# Side-chain replacements in a minibinder against a HAD-IA family hydrolase

The target was a HAD-IA family hydrolase from Cyanophyceae.

Target sequence: MGLPSAKGAAEYQAVPHGPPEAILFDLDGTLTNTDALHFQIWREFLLNYDLDIDREFYDQKFSGRLNQDILVEILPQLSMEAAIALGVEKEAEFRNRASGSLVPLPGLLSTLDWIESHNLKKAVVTNAPRQNALFMLQTLKVDHRFSLVIIGEEVEFAKPHPLPYLTALEKLGVAAAKAIVFEDSPTGITAGVKAGIFTVGVASTQEPDSLKALGANVVIEDFTDPIVMALLQT

Starting minibinder, 80 residues: MSEEREELRKELLRFFKESGVDEVNMEIIQLLEEAGFDPEFVYKFRAGLRYFRKKGDEKTKEEFRKLLEEVIKKLEEELR

Here is the predicted structure of the unmutated complex.
Amino acid sequence: MGLPSAKGAAEYQAVPHGPPEAILFDLDGTLTNTDALHFQIWREFLLNYDLDIDREFYDQKFSGRLNQDILVEILPQLSMEAAIALGVEKEAEFRNRASGSLVPLPGLLSTLDWIESHNLKKAVVTNAPRQNALFMLQTLKVDHRFSLVIIGEEVEFAKPHPLPYLTALEKLGVAAAKAIVFEDSPTGITAGVKAGIFTVGVASTQEPDSLKALGANVVIEDFTDPIVMALLQT
Amino acid sequence: MSEEREELRKELLRFFKESGVDEVNMEIIQLLEEAGFDPEFVYKFRAGLRYFRKKGDEKTKEEFRKLLEEVIKKLEEELR
Repeated sequence: MGLPSAKGAAEYQAVPHGPPEAILFDLDGTLTNTDALHFQIWREFLLNYDLDIDREFYDQKFSGRLNQDILVEILPQLSMEAAIALGVEKEAEFRNRASGSLVPLPGLLSTLDWIESHNLKKAVVTNAPRQNALFMLQTLKVDHRFSLVIIGEEVEFAKPHPLPYLTALEKLGVAAAKAIVFEDSPTGITAGVKAGIFTVGVASTQEPDSLKALGANVVIEDFTDPIVMALLQT
Repeated sequence: MSEEREELRKELLRFFKESGVDEVNMEIIQLLEEAGFDPEFVYKFRAGLRYFRKKGDEKTKEEFRKLLEEVIKKLEEELR
């Protein structure tokens, strides 16, 4: 059987051999759309430092990144203690404002139901701090559905390094060729692609063409896209 | 405190007293959580390591060394 011909590096990537065995999910922007709230909180906090960021700046410099990586670049004058405190305060404000208000992206719950009924493995892999990750999963009422949560800042290298996704594969005992990643951010797409995993871009916050250019194998708007079930059933 | 956790704390104390800031990695920090350190403190130490690695200047290195000294003090207090 011949391989399909390449049409362009970003448009067509290798697909998993046979049905997937594991589904790896980003959290922010993928399970639930938290982007607008994070942007608003960052914008408010940064005004205290005479920085008025706009949407384009946020999308380019903040989305999907660790707090400390952002703060070193954006507020290099901060001491370590001040930068750590700002990150803690920003994430606490997120939890306060998001309490009771998070909803799953459309089709997510049905997708999780299918995964579970077919005994596929799943994990969350996130650059969010552990406290926020657990908060979001609890607020979405899906915490009991994810026995594995990889916190990017707790592994040696966070997204966009592939290590968080590779760590998930190792803990699940699944080869990269047997997994699918769902991601919404440039750092997350890069991490999934570099891990050698079939990567689905979720265009909840970023333009689909931007995600494709980073190497996403396909792009969806949310989990109601028929390609989701087609990928799970192959 | 269990014997296994006490032995881990002794090993971590020896490591931190004998090592410089450049030898600290995420695996070592994870062992602090296993040794029973407060998760909020472990988070701050981890964030400090990431800040130090990213920025890399001598001021930030000294700031991280102060966090390391705090870990040493907490380990000493909990061992006796």

Nothing was tested at the bench, so all structures and effects on binding are computed predictions.

## Helix 3 and the target's acidic patch

The predicted effect of K44->R/R53->E on binding, judged against the starting design, was a reduction. Both positions lay on binder helix 3. Arginine at 44 rested against target I84 just as lysine had, but the replacement at 53 turned a salt bridge with target E156 into a close approach between negative charges. That repulsion seemed the likelier cause. The starting design remained the reference, meaning the best design so far and the parent of the next variant.

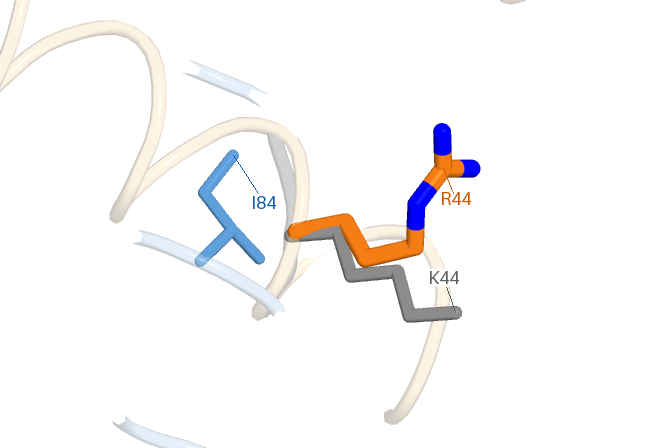
K44->R beside target I84, with the old side chain gray, the new one orange and target residues blue. Each close-up shows one of several predicted models, with close polar atoms joined by dashes; only those that persist from model to model count as bonds in the text.

With R50->I/K54->A, the binder was predicted to bind the target more avidly. Isoleucine gave up the arginine's hydrogen bonds to the target backbone at G152, E153 and V155, and lay against target L66 and Q68. Alanine at 54 kept target V72, let go of D69 and removed a positive charge near target R65. Binder Y43 and L67 also reached target P129 and M80, respectively. Better nonpolar packing, less repulsion or both may have outweighed the lost bonds. The pair was carried into the new reference.

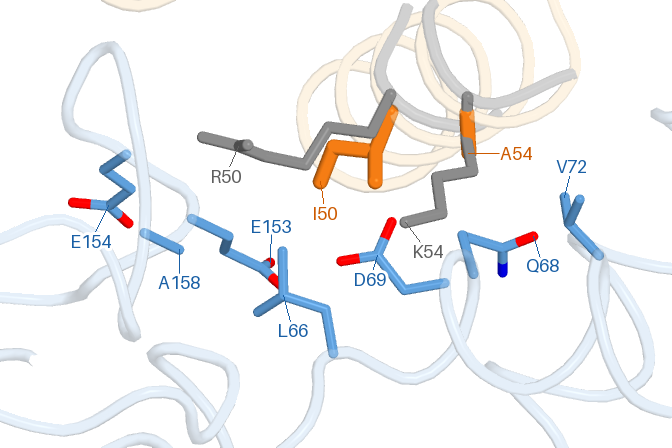
R50->I/K54->A among target L66, Q68, D69, V72 and E153.

When Y51->W/K55->V was introduced into the reference, predicted binding declined sharply. Tryptophan reached target L71 and L78, but the tyrosine's hydrogen bond to the L78 backbone was gone. Valine still touched target V72, yet could not reproduce the lysine's bond to the backbone of target P76. This suggested that the target loop needed polar partners more than extra hydrophobic surface.

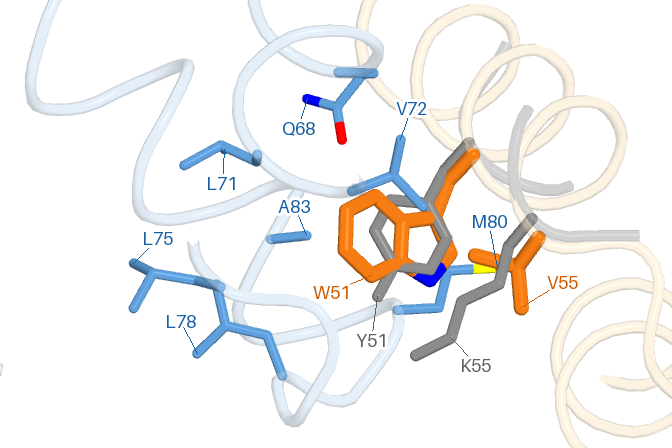
Y51->W/K55->V with target Q68, L71, V72, L78 and M80.

The I50->V/R53->K variant showed poorer predicted binding. Lysine preserved both the salt bridge and the backbone hydrogen bond with target E156, whereas the shorter valine kept target Q68 but fell short of L66. Binder Y51 also lost target S79, and binder L67 lost M80. The contacts pointed toward thinner packing at 50, although the lysine could have contributed.

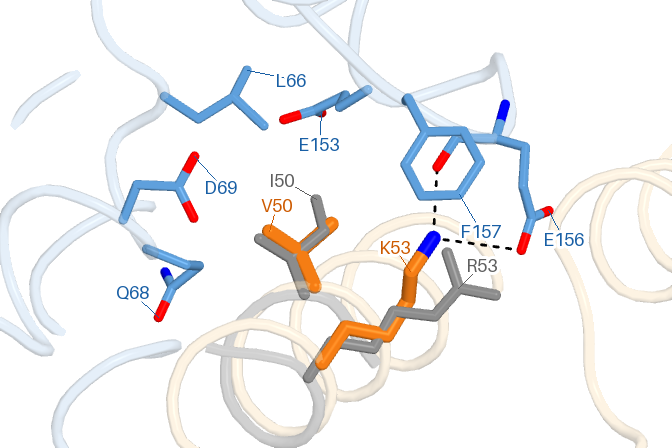
I50->V/R53->K near target L66, Q68, E153 and E156.

## The flanking contacts of helices 2 and 4

The computed outcome of E27->G/A47->D/A54->F was a large loss of binding. The variant could not be placed reliably on the target, leaving only the old contacts as a guide. Binder A47 had fitted against target Q68 and I84, where aspartate might have buried a charge, and phenylalanine at 54 might have crowded target V72. Binder E27 had only grazed target E156, but glycine could have loosened helix 2.

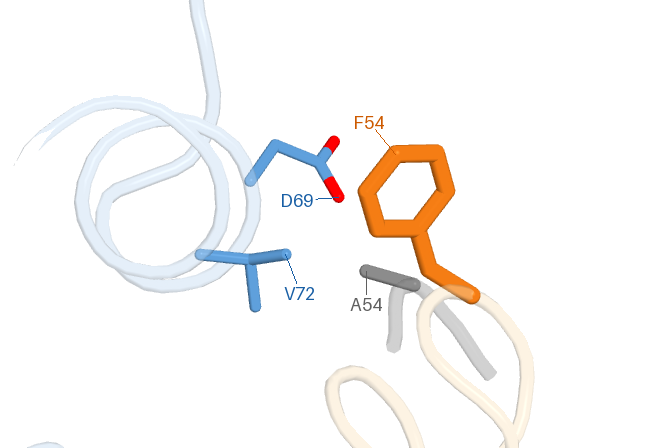
A54->F beside target D69 and V72, with the variant laid onto the earlier design's pose.

Judged against the reference, E27->K/E63->I conferred greatly diminished binding in the model. Again no dependable bound structure emerged. Binder E63, on helix 4, had hydrogen-bonded to the backbone of target M80, which an isoleucine side chain cannot do. That seemed a likelier culprit than lysine at the lightly engaged position 27, but the two were not separated.

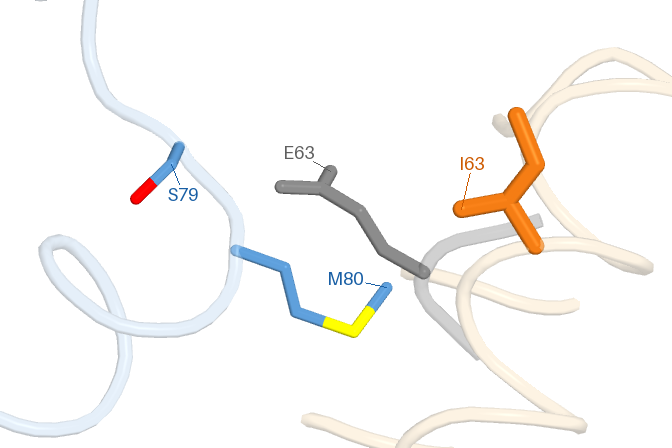
E63->I superimposed on the earlier design's pose, next to target S79 and M80.

The effect of N25->S/Q30->N/T60->A on predicted binding was an improvement over the reference. On helix 2, Q30 had merely brushed target E154, while the shorter asparagine hydrogen-bonded to its backbone. Binder positions 25 and 60 stayed marginal, near target E156 and M80.

Neighboring contacts also changed. The backbone of binder E27 bonded to target E156, binder R46 recovered a salt bridge with target E154, and I50 took over from R46 against target E153, while binder Y43 left target P129. A better fit along the acidic patch was a plausible explanation, though no single replacement could be credited. All three entered the reference.

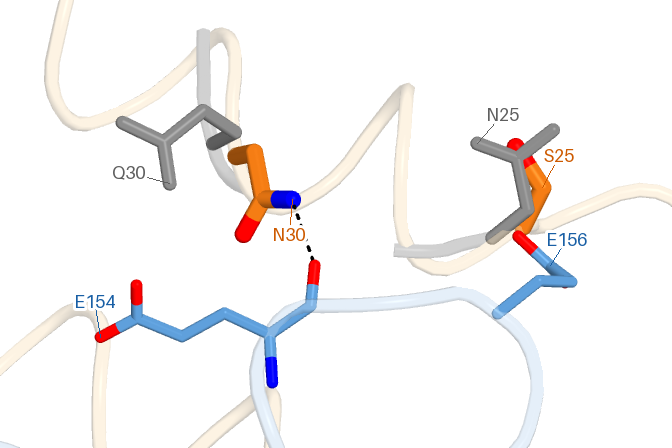
Q30->N and N25->S with target E154 and E156.

With M26->Q/E27->Y/R53->E, the binder was expected to bind far less avidly, and its position on the target was uncertain. All three original residues had engaged target E156, M26 and E27 through their backbones and R53 through its side chain. Glutamate at 53 probably brought back the repulsion seen earlier, perhaps compounded by the changes on helix 2.

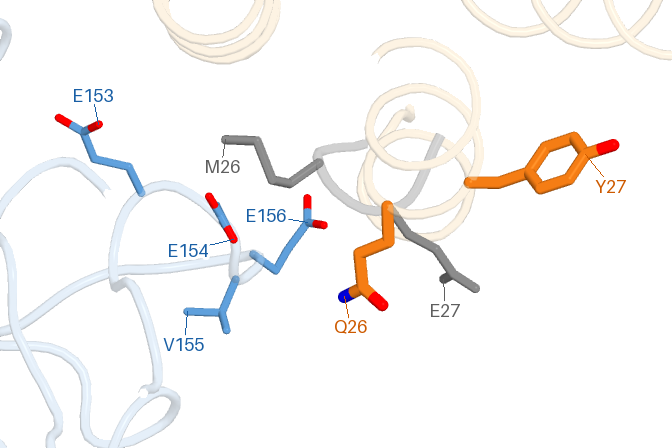
M26->Q/E27->Y overlaid on the earlier design's pose, along target E153 to E156.

When M26->A/K44->H was introduced into the reference, modelled binding held steady. Alanine lost target E154 but kept V155 and the bond to E156, which came from the binder's backbone and needed no long side chain. Histidine still leaned on target I84. Binder E27, R46 and A47 lost their respective hydrogen bond to target E156, salt bridge with E154 and contact with Q68, with no evident net cost. The reference stayed as it was.

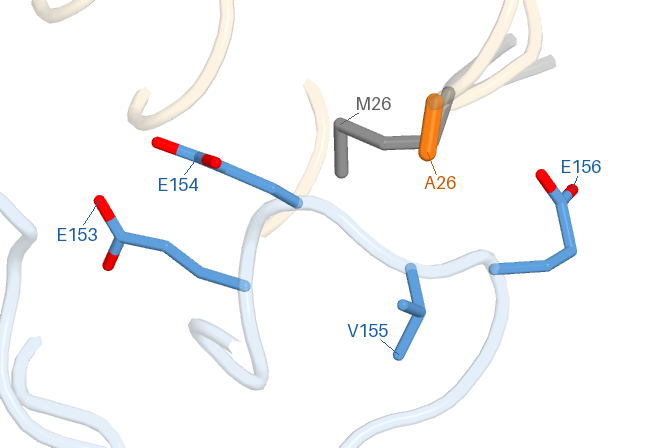
M26->A facing target E153, E154, V155 and E156.

## Around target V72, M80 and I84

The A47->N/R53->Y variant showed much poorer predicted binding and gave no trustworthy complex. Asparagine put a larger, polar group where alanine had sat against target Q68 and I84, and tyrosine removed the charge that had paired with target E156. Either could have been enough.

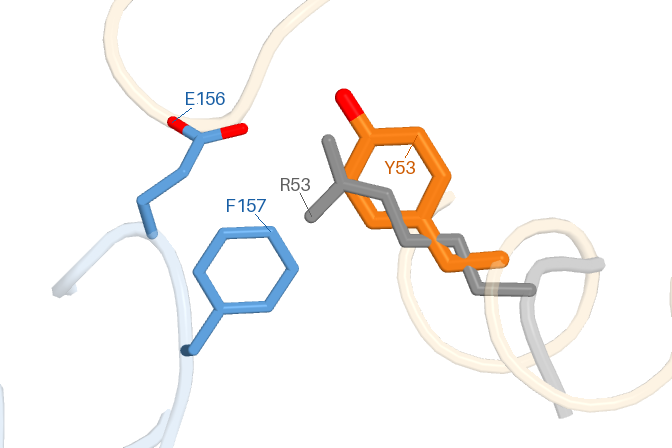
R53->Y placed on the earlier design's pose, near target E156 and F157.

The predicted outcome of R46->K/A54->W/L67->Y was a large loss of binding. The contacts did not explain it: lysine kept the salt bridge with target E154, tryptophan still met target V72, and tyrosine made fuller contact with target M80 and I84 than leucine had. Aromatic bulk at 54 was one suspect, since the phenylalanine variant had also fared badly, but neither replacement was tried alone.

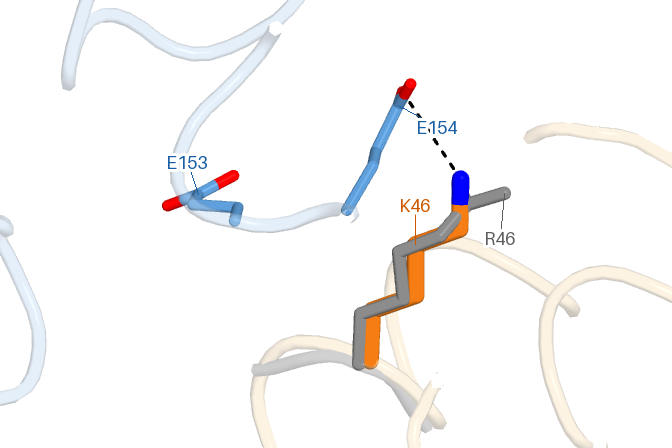
R46->K alongside target E153 and E154.

Judged against the reference, D22->E/K44->H conferred no real change in computed binding. Binder loop position 22 had no lasting contact with the target as either acid. Histidine maintained the packing against target I84, while binder A47 again slipped off target Q68. Neither replacement was kept.

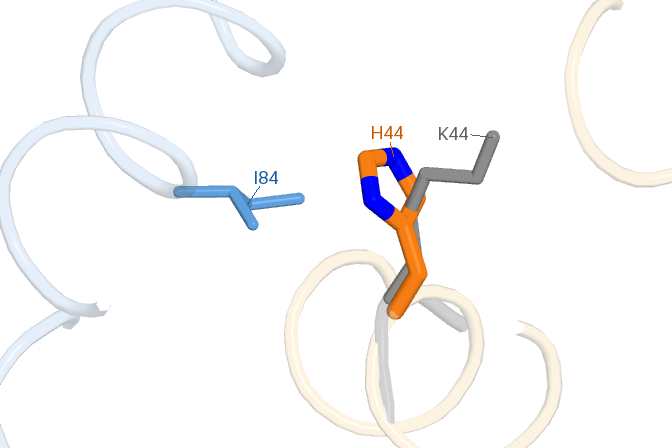
K44->H next to target I84.

The modelled effect of K44->H/K74->R on binding was neutral. Here histidine added a hydrogen bond to target E81, and position 74 on binder helix 4 stayed clear of the interface. Because histidine variants fared alike with and without that bond, it probably counted for little.

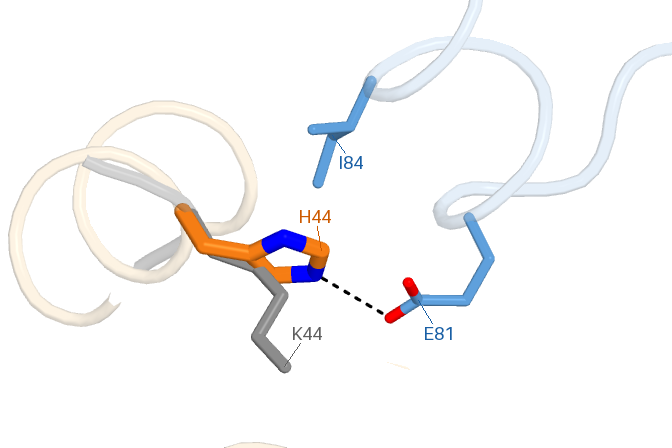
K44->H with target E81 and I84.

With N30->D/E63->N/F64->V, the binder was predicted to hold the target far less avidly. Aspartate at 30 lost the hydrogen bond to the backbone of target E154, consistent with its lack of an amide donor, and binder E27 lost its bond to target E156. On helix 4, N63 still touched target M80 but gave up S79 and the bond to the M80 backbone, while V64 hardly reached M80. Both flanks were disturbed at once, so the blame could not be divided.

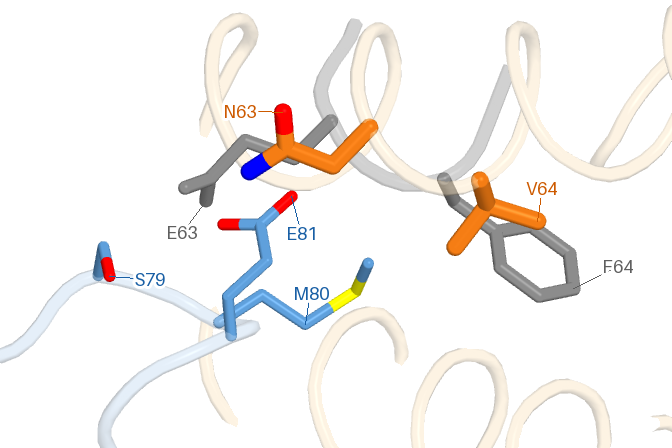
E63->N/F64->V opposite target S79, M80 and E81.

When N30->F/E63->Y was introduced into the reference, predicted binding fell steeply, and no convincing bound arrangement was found. Aromatic rings had displaced the polar groups that bonded to the target backbone at E154 and M80. Phenylalanine has no side-chain donor, and tyrosine probably had the wrong shape and reach to stand in for glutamate.

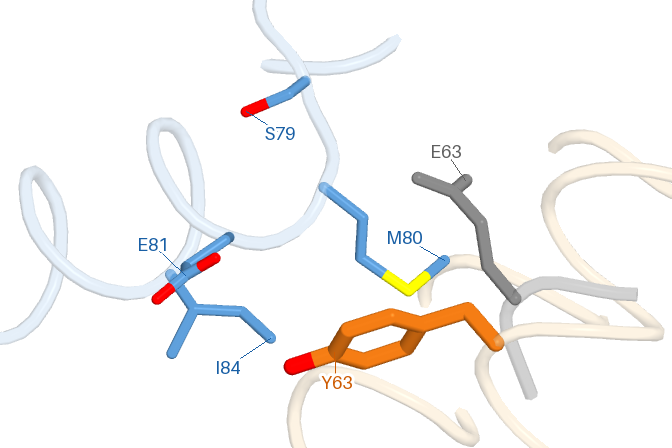
E63->Y mapped onto the earlier design's pose, with target S79, M80, E81 and I84.

## The rim and the target's P76 to S79 loop

The M26->A/K44->H/E70->R variant showed essentially unchanged binding in the prediction. Arginine at 70, previously a noncontacting position on helix 4, formed a salt bridge with target E81, and H44 hydrogen-bonded to the same residue. A26 kept its backbone bond to target E156, while the losses at binder E27, R46 and A47 recurred. Since M26->A/K44->H had been neutral already, the added bridge apparently bought little, as is common for exposed charge pairs.

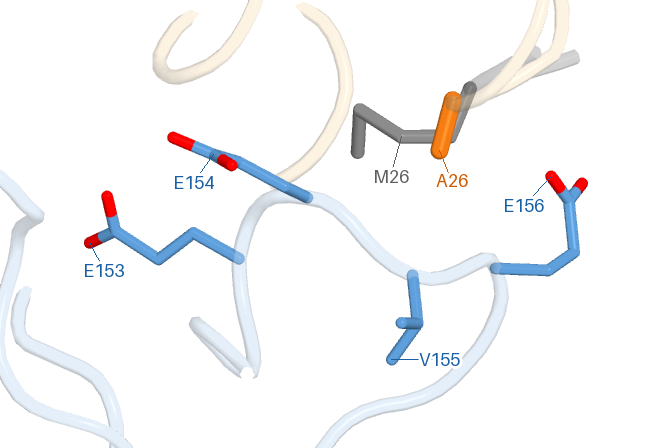
M26->A beside the target stretch from E153 to E156.

The outcome of V21->P/E23->D/K44->H was no real change in predicted binding. Binder loop positions 21 and 23 made no persistent target contact before or after, and histidine again covered target I84. Binder M26 and R46 picked up target E153, perhaps offsetting the lost links from binder E27 to target E156 and from A47 to target Q68. The reference was retained.

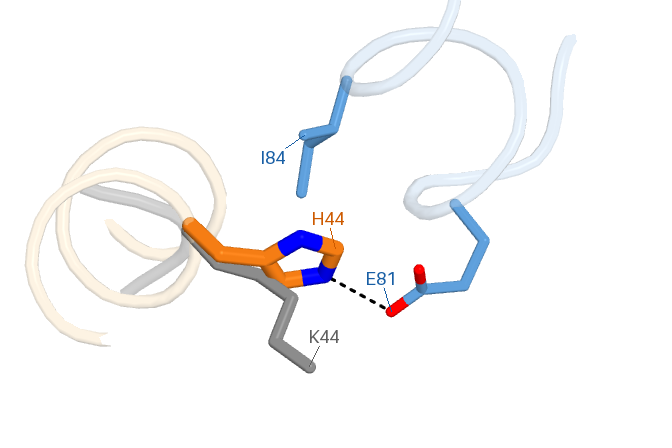
K44->H in the neighborhood of target E81 and I84.

Judged against the reference, Y51->R/E63->S conferred greatly diminished predicted binding. Arginine preserved the hydrogen bond to the backbone of target L78 and much of the tyrosine's packing, but serine lost the bond to the target M80 backbone, and neither touched target S79. The binder shifted, separating its E27, A47 and F64 from their former interactions with target E156, Q68 and M80. The aromatic ring, the glutamate's reach or both may have been holding it in place.

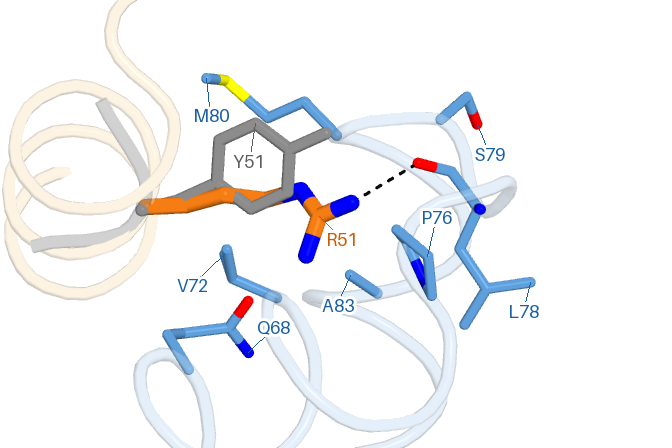
Y51->R amid target Q68, V72, L78, S79, M80 and A83.

## The interface as a whole

The best design overall carried N25->S/Q30->N/R50->I/K54->A/T60->A. It was predicted to bind better than the start, and its interface was modelled with confidence.

Final sequence: MSEEREELRKELLRFFKESGVDEVSMEIINLLEEAGFDPEFVYKFRAGLIYFRAKGDEKAKEEFRKLLEEVIKKLEEELR

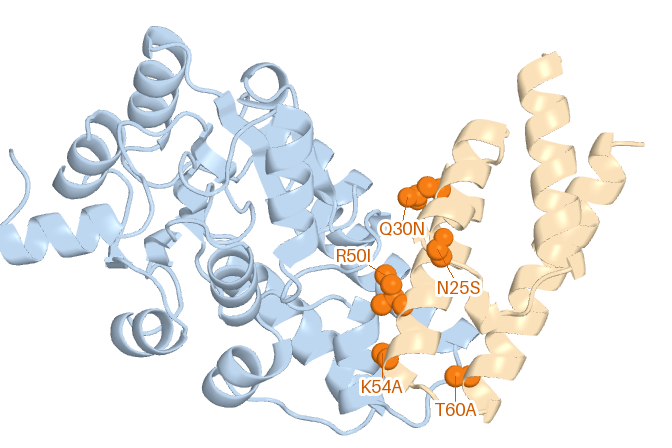
The final complex, with the target pale blue, the binder pale orange and side chains that differ from the start as orange spheres.

The predictions favored a helix 3 with compact nonpolar side chains: A47 against target Q68 and I84, I50 against target L66 and Q68, and A54 against target V72. On one side, they favored binder Y51, K55 and E63 hydrogen-bonding to the target backbone at L78, P76 and M80, with binder F64 covering the M80 side chain. On the other, they favored positive charges at binder 46 and 53, both arginine in the best design, opposite target E154 and E156, with the small amide N30 meeting the E154 backbone.

Binder position 44 tolerated histidine and 26 tolerated alanine, while replacements at 21 to 23, 70 and 74 brought no predicted gain. Every variant combined replacements, so preferences at single positions remained inferences. With that caveat, the predictions argued against acids facing the acidic patch, larger polar residues at 47, aromatics at 54, and replacements that gave up the hydrogen bonds to the target backbone from P76 to M80.